# Substitutions in a nanobody against a ClbS/DfsB family protein

The target was a bacterial four-helix bundle protein of the ClbS/DfsB family.

Target sequence: MVLQEIIDDIHALKEDLESYERKYGVLSETFYESYINGEAPEDENWVLDWSDWAGAYKIWLRRQEQYRETIS

Starting nanobody, numbered sequentially rather than by an antibody scheme: QVQLQESGGGLVQAGGSLRLSCAASGYTDNILLTAWYRQAPGKEREFVAAILELDVTYYADSVKGRFTISRDNAKNTVYLQMNSLKPEDTAVYYCAALVLGEHRVLAYWGQGTQVTVSS

All structures and binding changes were computed by a model, not measured.

## Ala50→Phe, Leu52→Val, Tyr58→Met

Placed in the starting design, these substitutions left predicted binding about where it was. Phe50 settled against target Val47 and Val52 against Trp50, while Met58 exchanged target Ala40 and Val47 for Pro41, Glu42 and Glu44. Gains and losses may have cancelled, and the starting design remained the current lead.

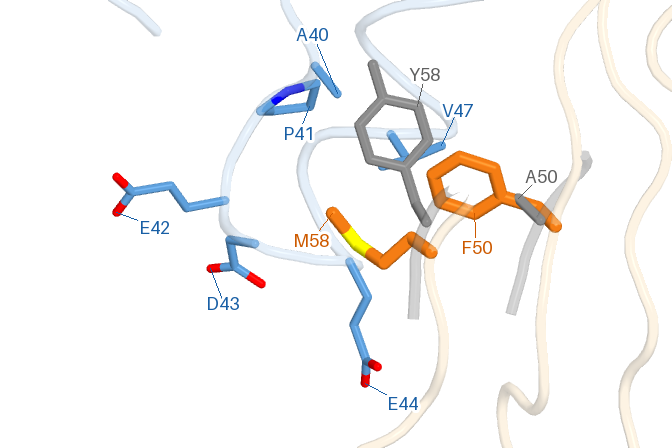
Tyr58→Met and Ala50→Phe near target Ala40, Pro41 and Val47, with old side chains gray, new ones orange and target residues blue. Throughout, dashed lines are the polar contacts of just the one model drawn; the text counts only contacts that most of the models share.

## Asp55→Gly, Ala107→Glu

According to the prediction, this pair made the binder far better at holding the target, and the variant became the current lead. Neither position contacted the target steadily, before or after. Elsewhere, binder Leu32 met target Ser51, Leu54 met target Ile36, and Glu53 formed a salt bridge with target Lys58. Glycine's flexibility may have let the CDR2 loop settle differently, but neither substitution was tested alone here.

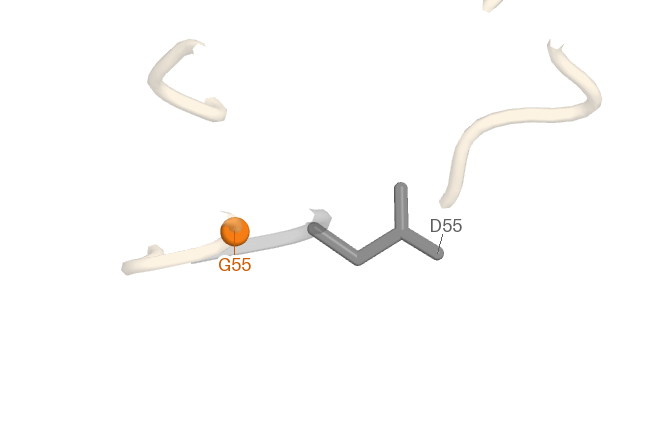
Asp55→Gly, with no target residue close enough to draw.

## Leu32→Trp, Tyr59→Asp, His103→Phe

Under these substitutions, predicted affinity moved sharply downward. Trp32 spread across target Tyr32, Ala54, Gly55 and Lys58, while position 59 stayed peripheral. Phe103 still lay against target Met1 and Asp9 but lacked histidine's hydrogen bond to Asp9. That loss, with lost contacts to target Ile36 and Val47, may have outweighed tryptophan's larger footprint.

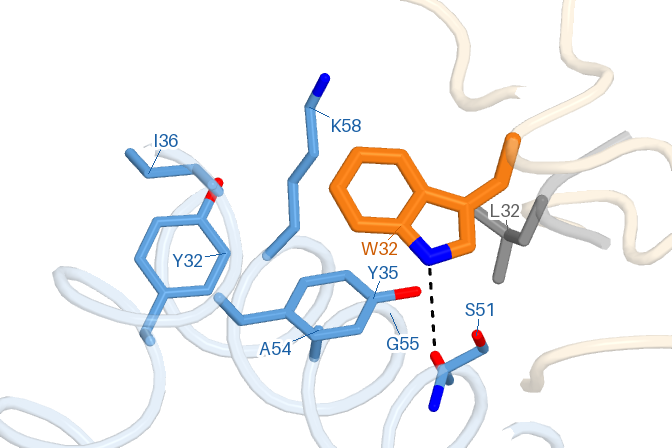
Leu32→Trp beside target Tyr32, Ser51 and Lys58.

## Leu33→Val, Glu53→Leu, Tyr58→Arg

In this variant, the modelled bond with the target was stronger than in the current lead, and all three substitutions were carried forward. Arg58 hydrogen-bonded to the backbone of target Ala40 and Pro41 and formed a salt bridge with Glu42. Meanwhile, Val33 lost target Val47 and Leu48, and Leu53 lost target Tyr35 and Lys58. Arginine, a long, positive hydrogen-bond donor facing an acidic loop, plausibly outweighed those losses.

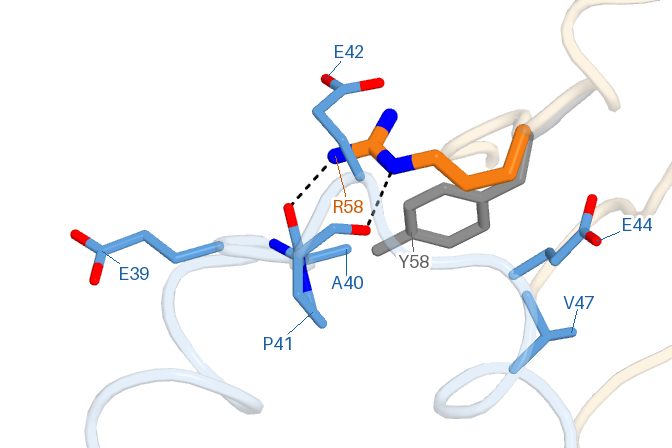
Tyr58→Arg beside target Ala40, Pro41 and Glu42.

## Leu32→Asp, Leu52→Asn, Arg58→Phe

Once these substitutions were introduced, the nanobody became a much weaker binder in the model. Asp32 paired with target Lys58, but Asn52 gave up target Trp50, and Phe58 kept only a contact with target Ala40. A phenyl ring cannot supply arginine's charge or hydrogen bonds, which probably contributed.

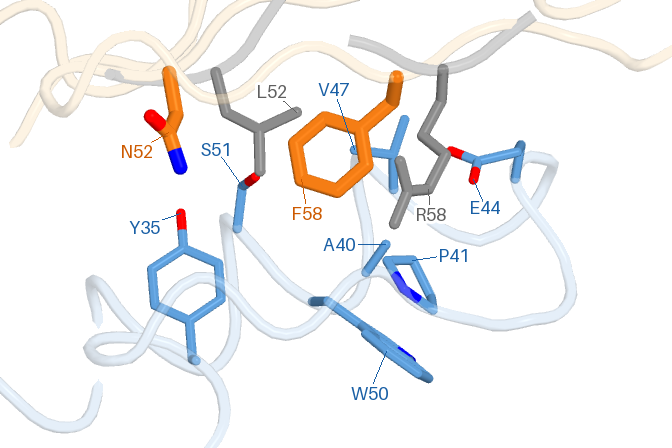
Arg58→Phe and Leu52→Asn near target Tyr35, Ala40 and Trp50.

## Leu32→Ile, Val33→Ile, Val105→Asp

Judged against the current lead, this set conferred greatly diminished predicted binding. The model could not place the variant reliably, so its contacts were unknown. Val105 had rested against target Asp52 and Gly55, where an aspartate might have been repelled by like charge.

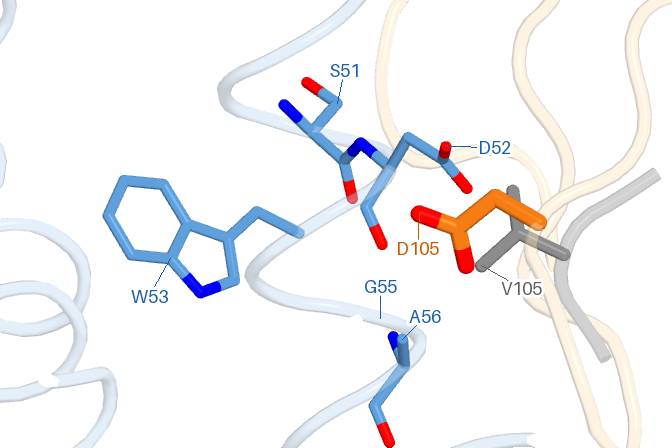
Val105→Asp, laid onto the earlier design's pose, near target Asp52 and Gly55.

## Val33→Asn, Gly101→Tyr, Glu102→Trp

Placed in the current lead, these substitutions shifted predicted binding very unfavorably. Val33 had contacted target Ser51, and Glu102 had formed a salt bridge with target Arg63. No dependable structure of the new complex emerged, so contacts could not explain the decline.

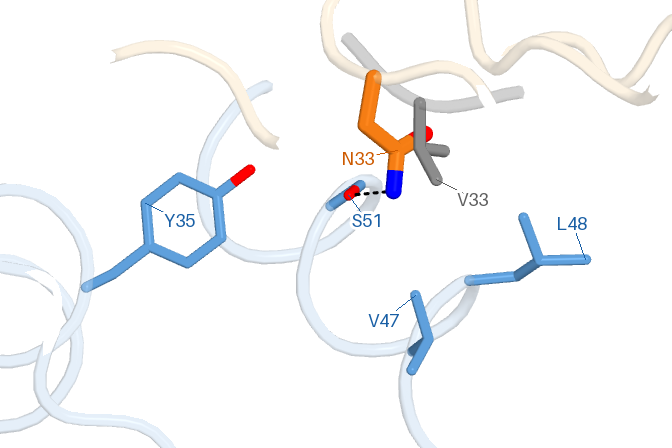
Val33→Asn with target Val47, Leu48 and Ser51.

## Val33→Leu, Leu52→Phe, Leu53→Glu

The prediction was that these substitutions made the binder better at holding the target, and the variant became the current lead. Two were reversions: Leu33 recovered target Val47 and Leu48, and Glu53 recovered its hydrogen bond to target Tyr35 and salt bridge with Lys58. Phe52 left target Trp50 for Pro41 and Val47, a nonpolar surface suited to a ring. Val33 and Leu53 may thus have been passengers in the earlier gain.

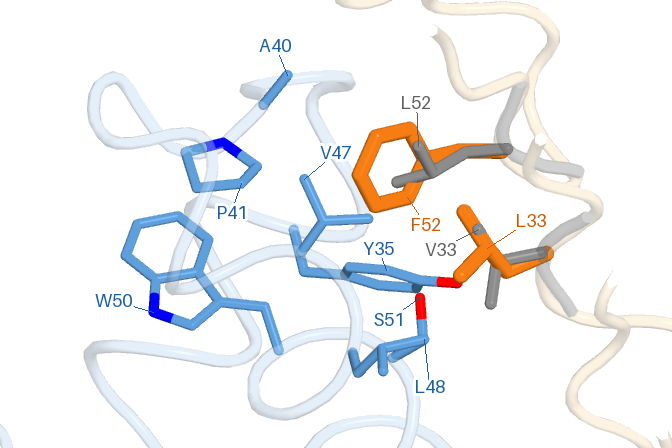
Leu52→Phe and Val33→Leu near target Pro41, Val47 and Leu48.

## Leu33→Lys, Leu54→Tyr, Arg104→Ser

With these substitutions, computed affinity fell steeply. Tyr54 added target Tyr35, and position 104 remained marginal. Lys33, however, lost target Val47 and only grazed Leu48 and Ser51, suggesting that a charge suited this largely nonpolar patch poorly.

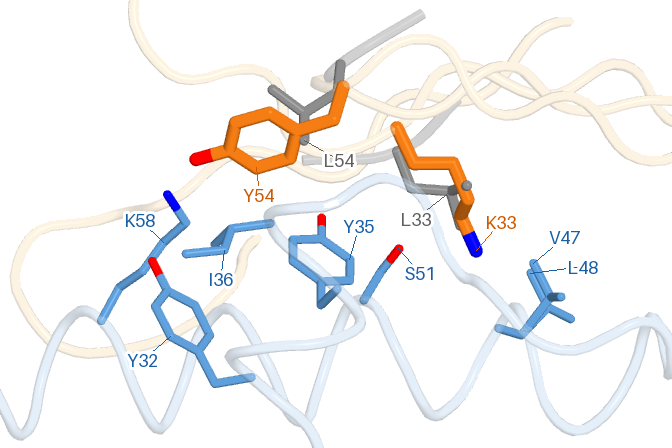
Leu54→Tyr and Leu33→Lys near target Tyr35, Ile36, Leu48 and Ser51.

## Leu33→Ser, Glu53→Asp, Val56→Leu

This variant's predicted bond with the target was weaker than the current lead's. Ser33 traded leucine's nonpolar contacts for a hydrogen bond to target Ser51, and Leu56 lost target Gly38. Asp53 kept glutamate's charge but not its bonds to target Tyr35 and Lys58, probably because it was too short.

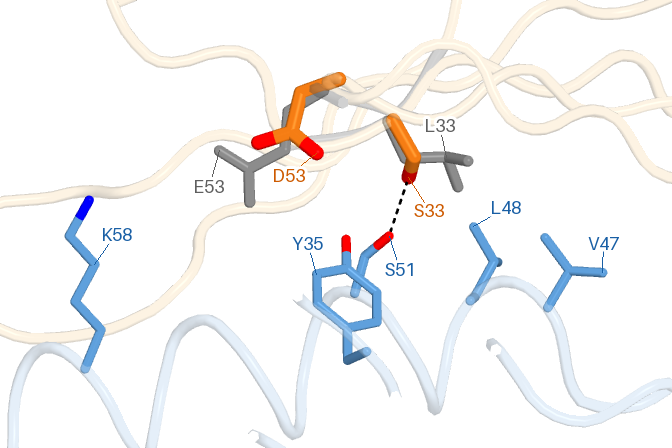
Leu33→Ser and Glu53→Asp near target Tyr35, Ser51 and Lys58.

## Phe52→Leu, Leu54→Gly, Gly55→Asp

Once these substitutions were made, the nanobody was predicted to be a weaker binder. Leu52 lost the ring's close fit against target Pro41 and Val47, and Gly54 had no side chain to offer target Ile36. Asp55 made no steady contact, but neighboring Val56 left target Gly38 and Ala40, consistent with a shifted CDR2.

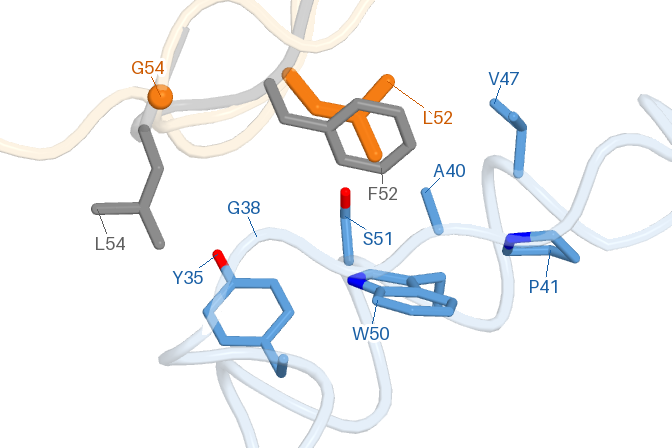
Phe52→Leu and Leu54→Gly near target Tyr35, Pro41 and Val47.

## Leu100→Tyr, His103→Leu

Compared with the current lead, this pair conferred diminished binding in the model. Tyr100 kept target Lys58 and Ile59 but lost Gly55. Leu103 lost target Met1 and the hydrogen bond to Asp9, again suggesting that this acidic residue favored a polar partner.

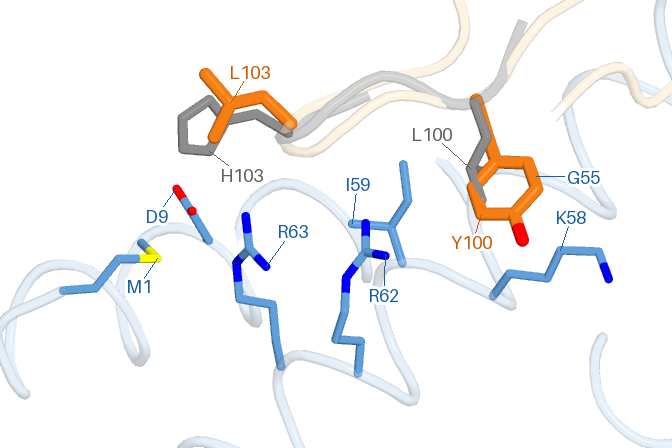
His103→Leu and Leu100→Tyr near target Met1, Asp9, Gly55 and Ile59.

## Phe52→Ile, Arg58→Tyr

In the current lead, these substitutions caused a large unfavorable shift in predicted binding. Ile52 merely brushed target Val47 and Ser51. Tyr58 lay against target Ala40, Pro41 and Val47 without arginine's hydrogen bonds to the loop backbone, and binder Glu53 lost target Tyr35. Tyrosine's nonpolar contacts apparently could not compensate.

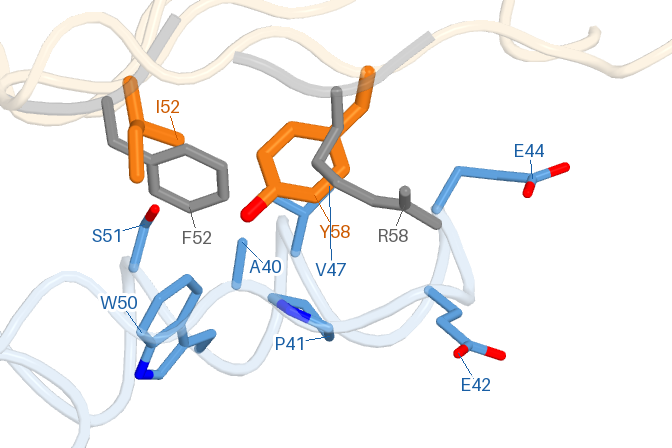
Arg58→Tyr and Phe52→Ile near target Ala40, Pro41 and Val47.

## Leu33→Ser, Arg58→Met, Val105→Gln

According to the model, this combination made the binder far worse at holding the target. Gln105 gained hydrogen bonds to target Asp16 and Asp52. However, Ser33 lost target Val47 and Leu48, and Met58 lined the target loop without hydrogen-bonding to it. New polar contacts must repay the cost of shedding water, so glutamine's may have offered little against these losses.

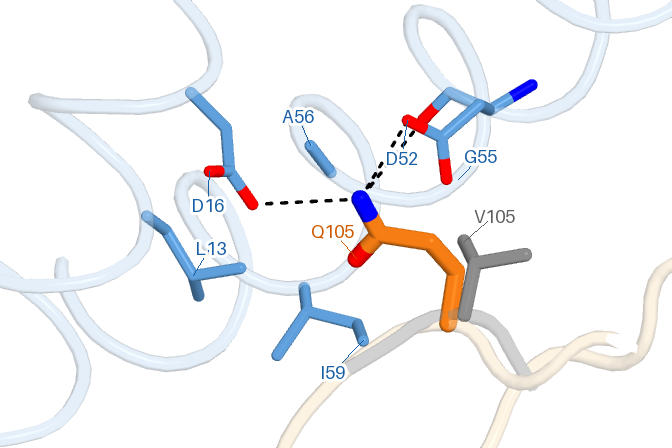
Val105→Gln beside target Asp16, Asp52 and Ala56.

## Leu33→His, Val56→Tyr

Under this pair, expected affinity moved downward. His33 hydrogen-bonded to target Ser51 but lost Val47 and Leu48, while Tyr56 kept target Gly38 and lost Ala40. As with serine, a hydrogen bond at position 33 seemed a poor exchange for leucine's nonpolar reach.

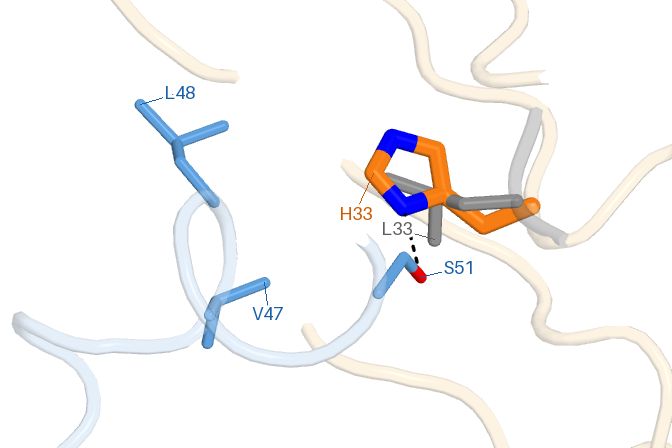
Leu33→His beside target Val47, Leu48 and Ser51.

## Phe52→His, Glu102→Arg, Arg104→Tyr

In this variant, the computed bond with the target was weaker than in the current lead. His52 moved from target Pro41 and Val47 to Tyr35 and Trp50, and binder His103 lost target Met1. These changes were the likelier causes, since Arg102 kept the backbone hydrogen bond to target Arg63 and position 104 stayed peripheral.

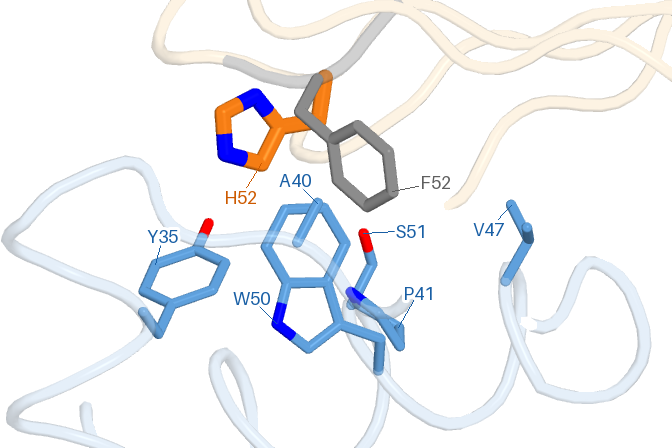
Phe52→His among target Tyr35, Pro41, Val47 and Trp50.

## Ala50→Thr, Glu53→Ile, Arg58→Leu

With these substitutions introduced, the nanobody became a weaker binder in the prediction. Thr50 gained target Val47, but Ile53 lost target Tyr35 and Lys58, and Leu58 only skimmed target Pro41 and Val47. Binder Leu32 and Leu33 also lost contacts. Removing two well-partnered charged side chains was a plausible cause.

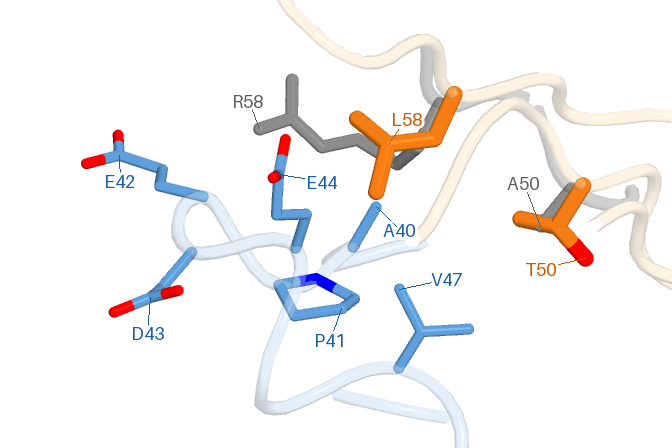
Arg58→Leu and Ala50→Thr near target Pro41, Glu42 and Val47.

## The final design and what the target wants

The best design was the Val33→Leu, Leu52→Phe, Leu53→Glu variant. It differed from the start by Leu52→Phe, Asp55→Gly, Tyr58→Arg and Ala107→Glu, and was predicted to bind far better, with a confidently modelled interface.

Final sequence: QVQLQESGGGLVQAGGSLRLSCAASGYTDNILLTAWYRQAPGKEREFVAAIFELGVTRYADSVKGRFTISRDNAKNTVYLQMNSLKPEDTAVYYCAALVLGEHRVLEYWGQGTQVTVSS

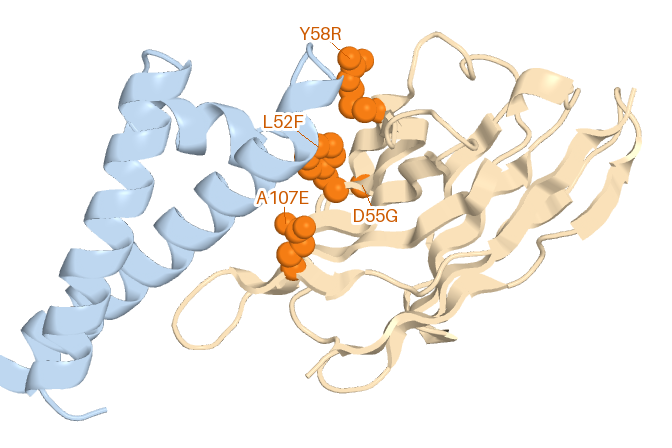
The final complex, with the target pale blue, the binder pale orange and side chains that differ from the start as orange spheres.

The predictions favored a nonpolar center, with binder Leu33, Tyr37, Phe47, Phe52 and Leu98 covering target Pro41, Val47 and Leu48. Around it, binder Leu32, Leu54, Val56, Leu100 and Val105 supplied further aliphatic contacts.

They also favored polar side chains with suitable reach: Arg58 for the target loop backbone at Pro41 and Glu42, Glu53 for target Tyr35 and Lys58, and His103 for target Asp9. Binder Gly55 and Glu107 were favored as a pair despite making no steady contact.

Disfavored variants put polar residues at binder position 33, smaller residues in place of Phe52, or an acid beside target Asp52, or removed the hydrogen bonds of Arg58 or His103. Because substitutions always came in groups, each single-position preference remained an inference.